Notes on a minibinder for a rubrerythrin diiron-binding domain

A single aspartate is the most distinctive feature of this site: an acidic residue at the edge of a largely greasy patch, with a charge that a binder can answer. The target that carries it is a rubrerythrin diiron-binding domain-containing protein from Bacteria, and the patch is built entirely from its helices.

Target sequence: MFGFNAEEVFQMAIELEEHGKAFYDKAQELVDDETVKELFRYLGAEEIKHKKKFEELKASLPDQAKGGSVHDPHGEMDQYLKMMADMHVFRTSQGVDDRLGAVKTAEDALKLAIEFEKDSVIFFLSMQDATDDNKGKELIGQLVKEEQEHLRKLTVKLRDLKKK

The aspartate is D129. Close to it lie L125 and S126, and further along are the greasy residues I122 and V121. A second stretch of the target supplies Y80, M83, M84 and M87, with E76 and Q79 at its end. K118 and D119 add charge near the middle, and L151, R152 and T155 form another edge. So the surface is mostly greasy, with charged and polar residues set around and within it.

The binder is a minibinder of 79 residues.

Starting binder sequence: SDDEEKEQLKPFLPMLLRIIRRLAAELGDDEDSEEVEEFIEEMEDVIENVDDVDVEEMEEMARAGLKILSKLLLEIVTR

Backbone model:
């Protein structure tokens, strides 16, 4: 049982992961630093895995809805999650393209990737917090931990790059 | 409109505060965080008095909350 419109929210998560994959594919073409390219290639592959996990959750929704209860009569969780998604740096594919147009260096690309992963962690934390089902909380929590690790790798890479 | 935006912000602030508290607890008591604890108290006051607070103050609190949340997250991942 989810405290929000799970089909719509999982679709938002899928789209954010798609936009993240598109970002990493395009960004690796723009940077010359080979260690940053490899990190972006790895992170792009991780976005595909996360997208698949959300697609599976979305596809199984009819089975999961049978035992649910109605405890969000004003749609407050849906409103909250929509606001968080709307603030995401890669909410749209056009937003991805616009931000990539300003990327000139590996440092620029890393800063933008950090914004993406930070916004993604915050959105998935919000999803987890809004989820009433213990199994759903656990699954989303695993994805949150993975996105936190992605953010950590990026921040370390940026710091190492700036020390050169 | 002010009325529409205020209705959206009323549930937003408590939910945002829950995530802020969760990340603050994950960092533990090392503390950087007289600033964070002071902010949590301030946000609690706005939430407790939400019907008396205008939309501009609610918007400022939401923006400040997002900045605090971002800071906490970066501290967690870089420790």
């Amino acid at each position: 049982m989810f405290g929000f419109n799970a089909e719509e929210v999982f679709q938002m998560a899928i789209e954010l992961e798609e936009h993240g994959k598109a970002f990493y594919d395009k960004a690796q073409e723009l940077v010359d630093d080979e260690t940053v390219k490899e990190l972006f290639r790895y992170l792009g592959a991780e976005e595909i895995k996360h997208k698949k996990k959300f697609e599976e959750l979305k596809a199984s929704l009819p089975d999961q809805a049978k035992g649910g209860s109605v405890h969000d009569p004003h749609g407050e969780m849906d409103q909250y999650l929509k606001m968080m998604a709307d603030m995401h740096v890669f909410r749209t594919s056009q937003g991805v393209d616009d931000r990539l147009g300003a990327v000139k260096t590996a440092e620029d690309a890393l800063k933008l990737a950090i914004e993406f992963e930070k916004d993604s962690v915050i959105f998935f934390l919000s999803m987890q917090d809004a989820t009433d089902d213990n199994k759903g909380k656990e699954l989303i929590g695993q994805l949150v931990k993975e996105e936190q690790e992605h953010l950590r790798k990026l921040t370390v890479k940026l710091r190492d790059l700036k020390k050169k | 409109s002010d009325d529409e935006e205020k209705e959206q912000l009323k549930p937003f602030l408590p939910m945002l505060l829950r995530i802020i508290r969760r990340l603050a607890a994950e960092l533990g008591d090392d503390e950087d965080s007289e600033e964070v604890e002071e902010f949590i108290e301030e946000m609690e006051d706005v939430i407790e008095n939400v019907d008396d607070v205008d939309v501009e103050e609610m918007e400022e609190m939401a923006r400040a909350g997002l900045k605090i949340l971002s800071k906490l997250l970066l501290e967690i991942v870089t420790r």

It meets the target with two helices, helix 1 and helix 3. On helix 1, F12 sits among Y80, M83, M84 and M87, M15 covers E76, M77 and Y80, and L23 rests against L125. R18 makes a salt bridge with D129, I19 touches the same aspartate, and R22 hydrogen-bonds to Q128. On helix 3, L66 lies over M84 and M87, L69 over I122, and L73 and L74 over K118 and L151, while S70 hydrogen-bonds to K118 and V77 lies against Q148, L151 and R152.

All the structures here are modeled and every effect on binding is a computed estimate, with no experiment yet behind any of it. Each step below tries a mutation on the best design so far, and a mutation is carried forward only if the prediction improves.

We begin near the end of helix 3 in the binder, with V77→L. Under V77→L, the predicted affinity of this binder moves sharply downward, so the starting design remains the best so far. In that design V77 lies against the target's Q148, L151 and R152. For the leucine variant, the model finds no placement on the target that can be trusted, so there are no new contacts to compare. Leucine is as greasy as valine but larger, and a plausible inference is that this spot has little room for the extra bulk.

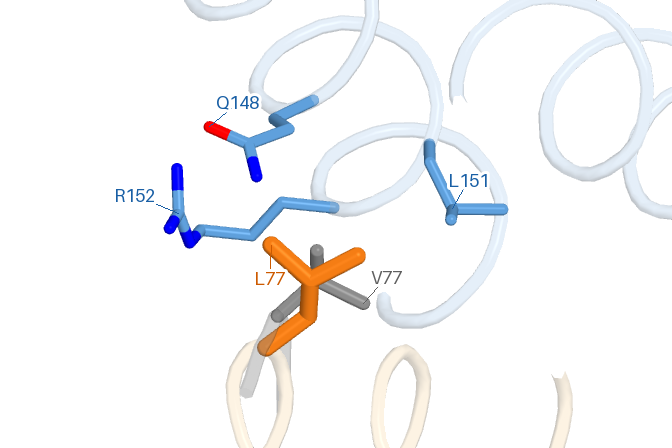
V77→L on the binder, with the old side chain in gray, the new one in orange and the target's Q148, L151 and R152 in blue. Throughout, dashed lines are the polar contacts of just the one model drawn; the text goes by what most predictions agree on, which may be fewer bonds.

The next step moves to helix 1, with R22→E. The interaction between the target and the R22→E variant is predicted to suffer, and the mutation is dropped. The arginine hydrogen-bonds to the target's Q128, next door to D129. With glutamate, the modeled complex is too uncertain to read contacts from. The mutation swaps a positive charge for a negative one close to an aspartate, and repulsion between like charges probably contributes.

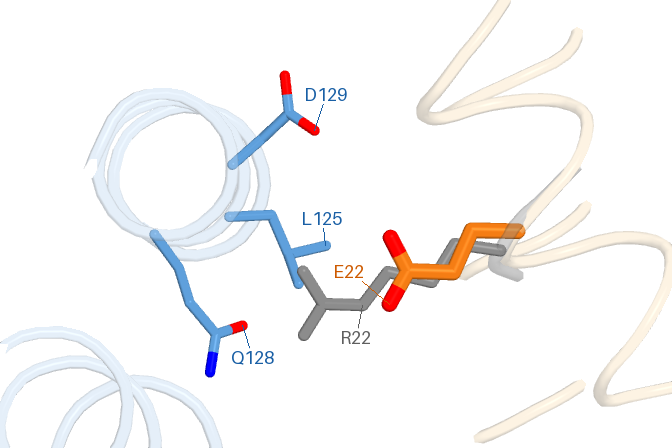
R22→E on the binder, shown with the target's L125, Q128 and D129.

One turn back along helix 1 is I19, and the mutation is I19→K. With I19→K, the binder appears, in the prediction, to bind the target less tightly, and the best design so far stays as it was. Isoleucine touches D129. The lysine reaches S126 and forms a salt bridge with D129, which looks attractive taken alone. Elsewhere, however, R18 loses its own salt bridge with D129, R22 exchanges its hydrogen bond to Q128 for a salt bridge with D129, and L23 comes away from L125. The new charge seems to rearrange existing partners rather than simply add one, and greasy contact is lost along the way.

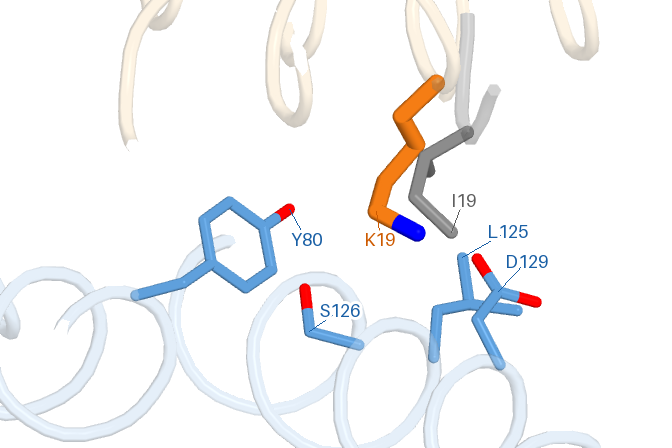
I19→K on the binder, shown with the target's Y80, L125, S126 and D129.

Back on helix 3, the next mutation is V77→K. Mutant: V77→K; predicted classification: affinity-reducing, by a large margin. The best design so far keeps its valine. Again the contacts with Q148, L151 and R152 have no reliable replacement, because the model cannot settle on a pose. Lysine is longer than valine and positively charged, and the target's R152 is positive too, so both size and charge may count against it.

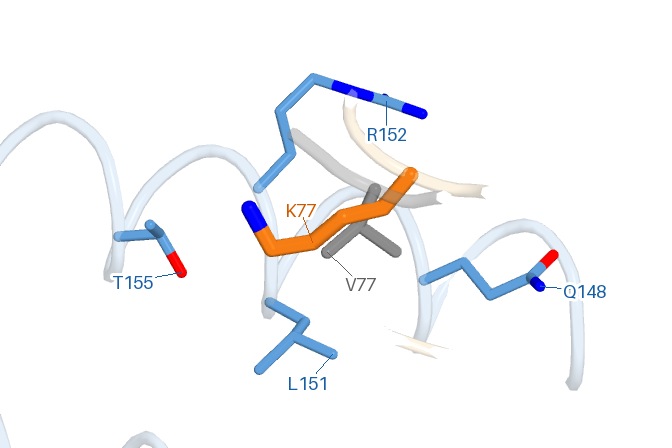
V77→K on the binder, shown with the target's Q148, L151, R152 and T155.

Position 22 returns with a neutral side chain, R22→Q. The R22→Q form of the binder is predicted to grip the target less tightly, and arginine stays. The hydrogen bond to Q128 goes, and the glutamine makes only marginal contact with L125 and Q128. The surroundings shift as well: M15 leaves E76 and M77 for D129, L66 leaves M84, I19 gains S126 and L73 gains Q148. Glutamine is polar but uncharged, so the loss of positive charge near D129 is one likely reason.

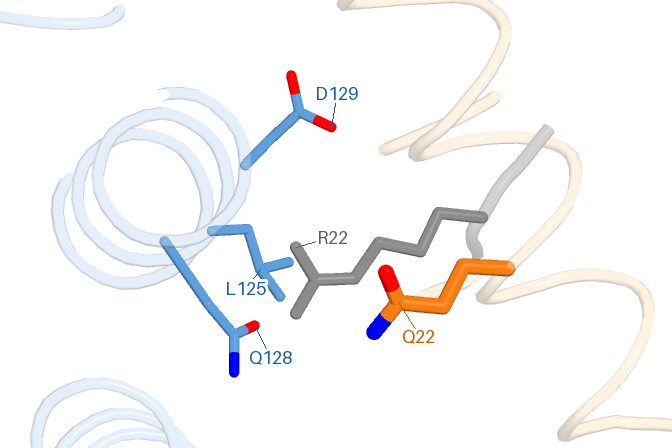
R22→Q on the binder, shown with the target's L125, Q128 and D129.

In the middle of the helix 3 contact surface, the next step is L73→Y. Under L73→Y, the modeled affinity of this binder moves a long way downward, and the mutation is not kept. Leucine here covers K118, V121 and L151 of the target. The tyrosine variant yields no dependable pose, so its contacts cannot be compared. Tyrosine brings a bulky ring and a polar hydroxyl, and the likeliest reading is that a space suited to leucine does not accept them.

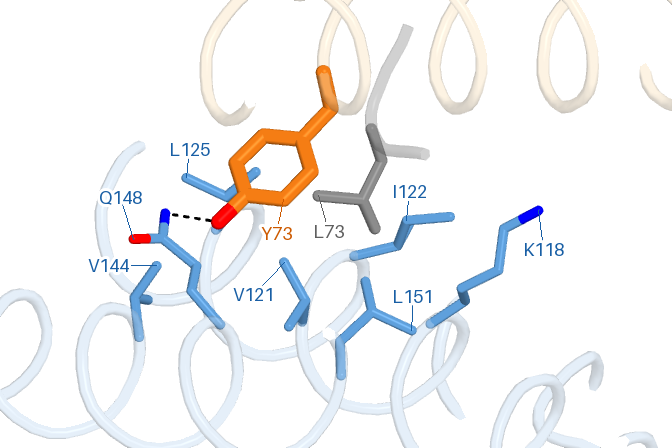
L73→Y on the binder, shown with the target's K118, V121, I122, L125, V144, Q148 and L151.

The binder's first residue, in a loop, is next: S1→D. The interaction between the target and the S1→D variant is predicted to be essentially unaffected, so nothing is carried forward. Neither the serine nor the aspartate holds any lasting contact with the target. A residue this remote from the interface can plausibly change without much consequence.

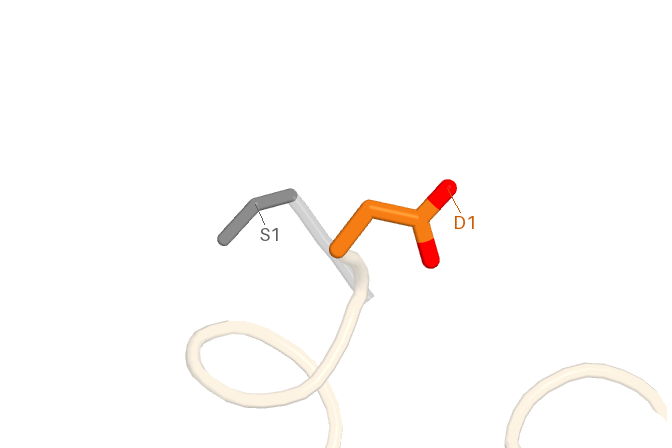
S1→D on the binder, with the old binder laid onto the new pose and no target residue close enough to be drawn.

Position 19 comes up again, this time with a small side chain, I19→A. With I19→A, the binder is predicted to bind the target less tightly, and isoleucine is retained. The contact with D129 disappears, the alanine only grazes Y80, and the salt bridge between R18 and D129 is lost as well. Alanine is much smaller than isoleucine, so it probably leaves part of the surface uncovered.

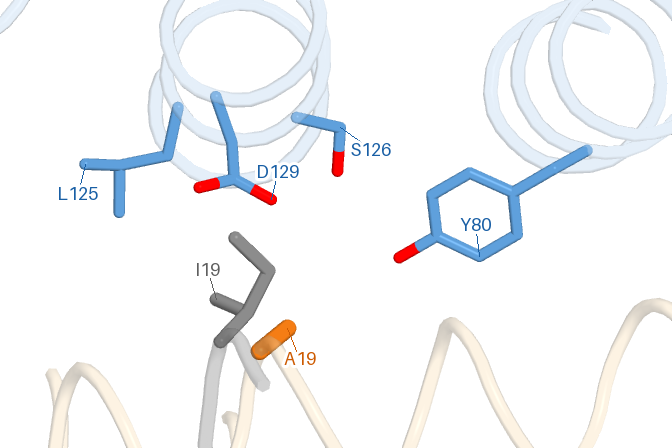
I19→A on the binder, shown with the target's Y80, L125, S126 and D129.

Now a third substitution at position 22, R22→K. Mutant: R22→K; predicted classification: affinity-enhancing. This mutation is kept, and the best design so far now carries K22. The hydrogen bond from R22 to Q128 is gone, and in this model the lysine has no lasting contact of its own. Lysine does preserve the positive charge that glutamate and glutamine lack, which agrees with the acidic character of D129 nearby. Why it should do better than arginine is not explained by the contacts.

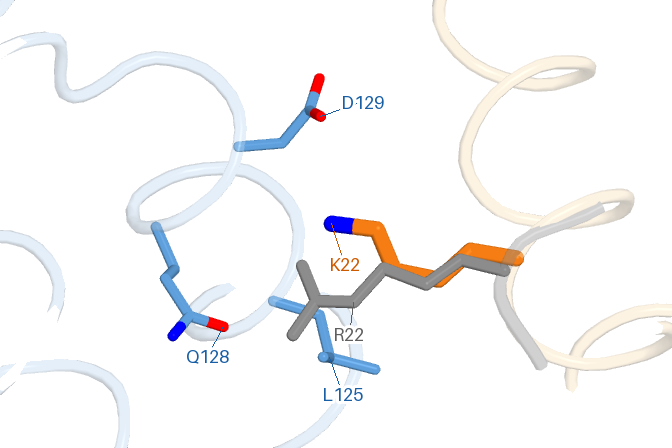
R22→K on the binder, shown with the target's L125, Q128 and D129.

The next step is on helix 3 but away from the target: E57→Q. The E57→Q form of the binder is predicted to grip the target less tightly, and glutamate stays. Neither side chain makes steady contact with the target. The one recorded change is elsewhere, where R18 now also lies against D129, and that gives no reason for a weaker prediction. The contacts leave this result unexplained.

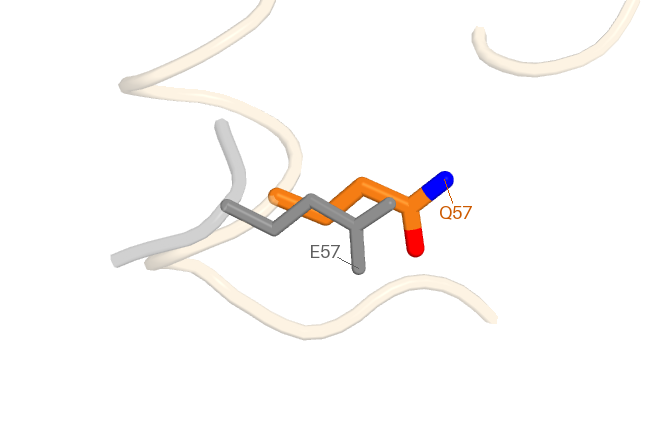
E57→Q on the binder, with no target residue close enough to be drawn.

Near the start of helix 1, the mutation is Q8→F. Under Q8→F, the expected affinity of this binder drops substantially, and the best design so far keeps its glutamine. The glutamine makes slight contact with Q79 and M83 of the target, while the phenylalanine packs against both. More contact at this position thus comes with a much poorer prediction, and the contacts do not tell us why. It is a useful warning against judging a mutation by local packing alone.

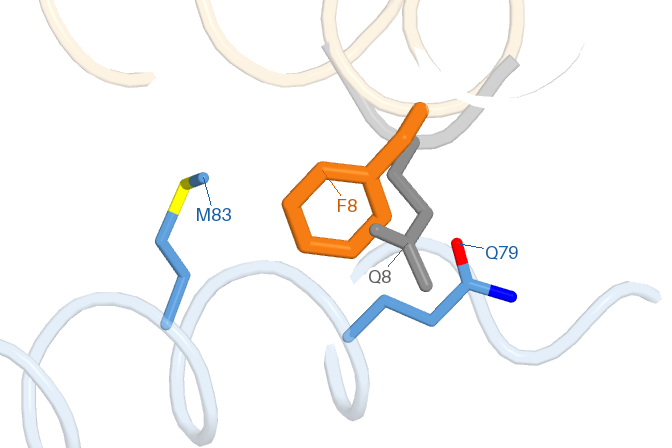
Q8→F on the binder, shown with the target's Q79 and M83.

One turn further along helix 1 is P11, and the mutation is P11→D. The interaction between the target and the P11→D variant is predicted to suffer heavily, and proline remains. Proline rests against the target's E76. With aspartate, no pose emerges with any confidence. The new negative charge would sit in the neighborhood of a glutamate, so repulsion is a reasonable inference.

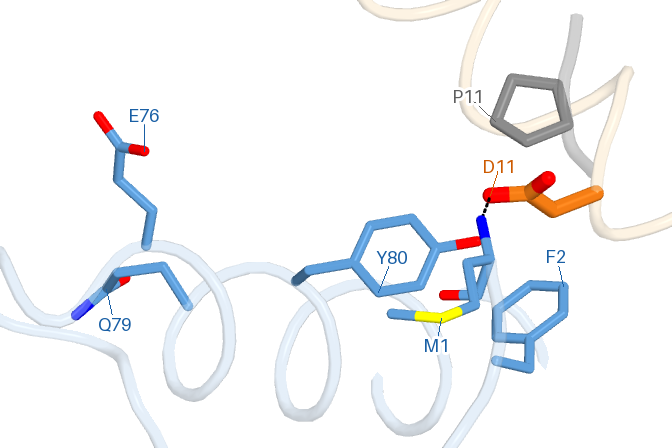
P11→D on the binder, shown with the target's M1, F2, E76, Q79 and Y80.

On helix 3, the next step is L74→Q. With L74→Q, the binder appears, by prediction, to bind the target more tightly, and the best design so far now carries both K22 and Q74. Leucine packs on K118 and L151. Glutamine gives up L151, keeps its packing on K118, and adds hydrogen bonds to K118 and T155. S70 also hydrogen-bonds to K118 in this model. A polar side chain probably suits these polar neighbors better than a purely greasy one.

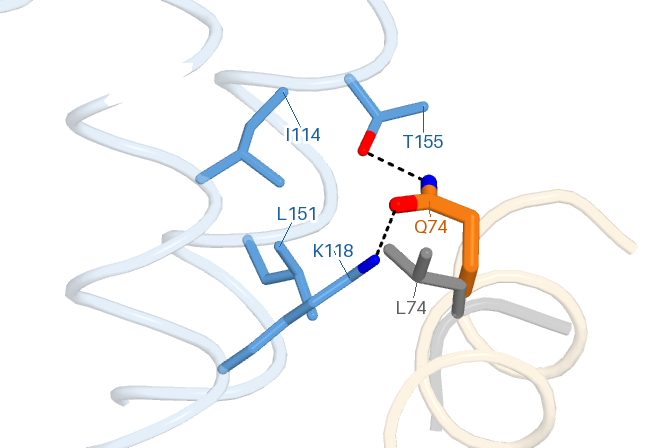
L74→Q on the binder, shown with the target's I114, K118, L151 and T155.

Two turns back on helix 3, the mutation is L66→Y. Mutant: L66→Y; predicted classification: affinity-enhancing. It joins K22 and Q74 in the best design so far. Leucine covers M84 and M87. Tyrosine keeps both, extends to D119 and I122, and hydrogen-bonds to D119. Its ring offers more greasy surface and its hydroxyl offers polarity, a combination that seems to fit this mixed part of the target.

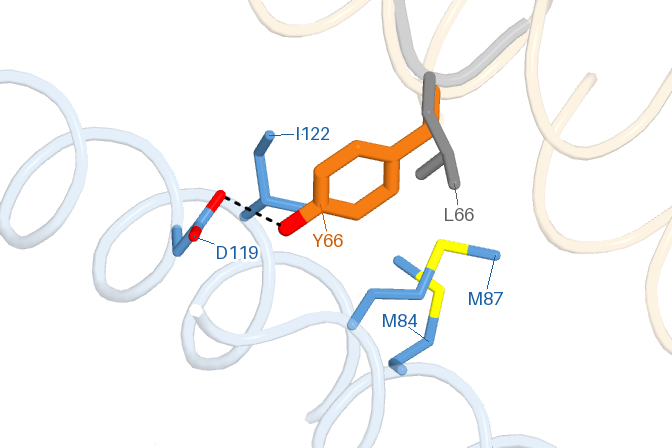
L66→Y on the binder, shown with the target's M84, M87, D119 and I122.

Close by on helix 3 is L69, and the mutation is L69→D. The L69→D form of the binder is predicted to grip the target about as tightly as before, so leucine stays. Both side chains lie against I122. An acid is not an obvious partner for a greasy isoleucine, and the unchanged contact does not show what offsets the loss of leucine.

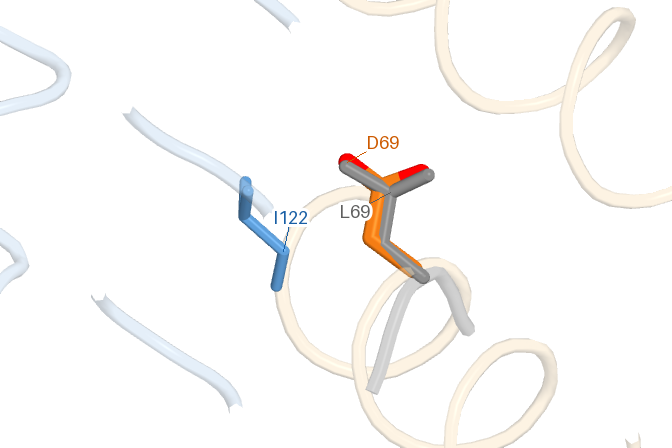
L69→D on the binder, shown with the target's I122.

Position 19 is tried with a polar side chain, I19→N. Under I19→N, the predicted affinity of this binder moves downward, and isoleucine is kept. In the current best design I19 packs on L125. The asparagine hydrogen-bonds to Y80 instead, and L23 loses its own packing on L125. The new hydrogen bond probably does not repay the greasy contact given up.

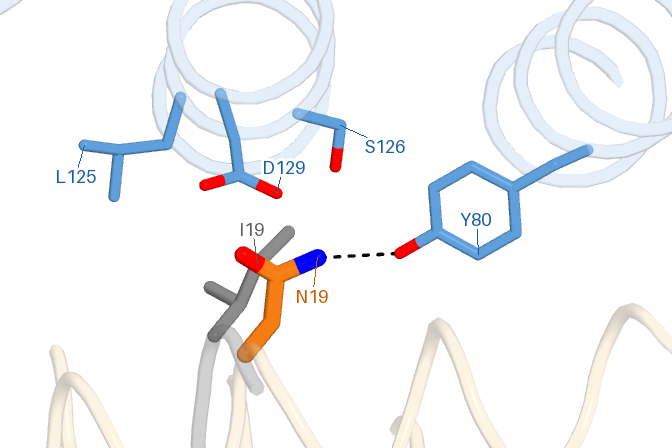
I19→N on the binder, shown with the target's Y80, L125, S126 and D129.

The overall best design is therefore the start with three mutations, R22→K, L74→Q and L66→Y. It is predicted to bind far better than the start, and its modeled interface is a confident one.

Final binder sequence: SDDEEKEQLKPFLPMLLRIIRKLAAELGDDEDSEEVEEFIEEMEDVIENVDDVDVEEMEEMARAGYKILSKLLQEIVTR

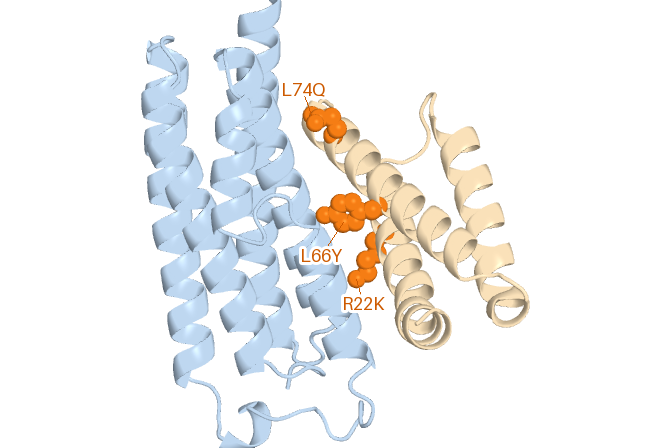
The whole final complex, with the target in pale blue, the binder in pale orange, and the side chains that differ from the start as orange spheres.

In this final model K22 does form a salt bridge with D129, alongside the one from R18, and Q74 hydrogen-bonds to T155.

What does this target want from a binder? The predictions favor a greasy core. F12 and M15 cover Y80 and the methionines beside it, while L23 and I19 cover L125. Position 19 is best left as isoleucine, since lysine, alanine and asparagine all score as weaker there. Around D129 the predictions favor positive charge: at position 22 lysine does best, arginine comes next, and glutamine and glutamate both fall behind. On helix 3, position 66 favors an aromatic side chain that can also hydrogen-bond, near D119, and position 74 favors a polar one near K118 and T155. Position 73 favors leucine over tyrosine, and position 77 favors valine over anything longer that was tried. It also seems wise to avoid an acid at position 11, near E76, and a large aromatic at position 8, though the reason for the latter is unclear. Position 69 appears tolerant, and E57 is better left alone even though it does not touch the target.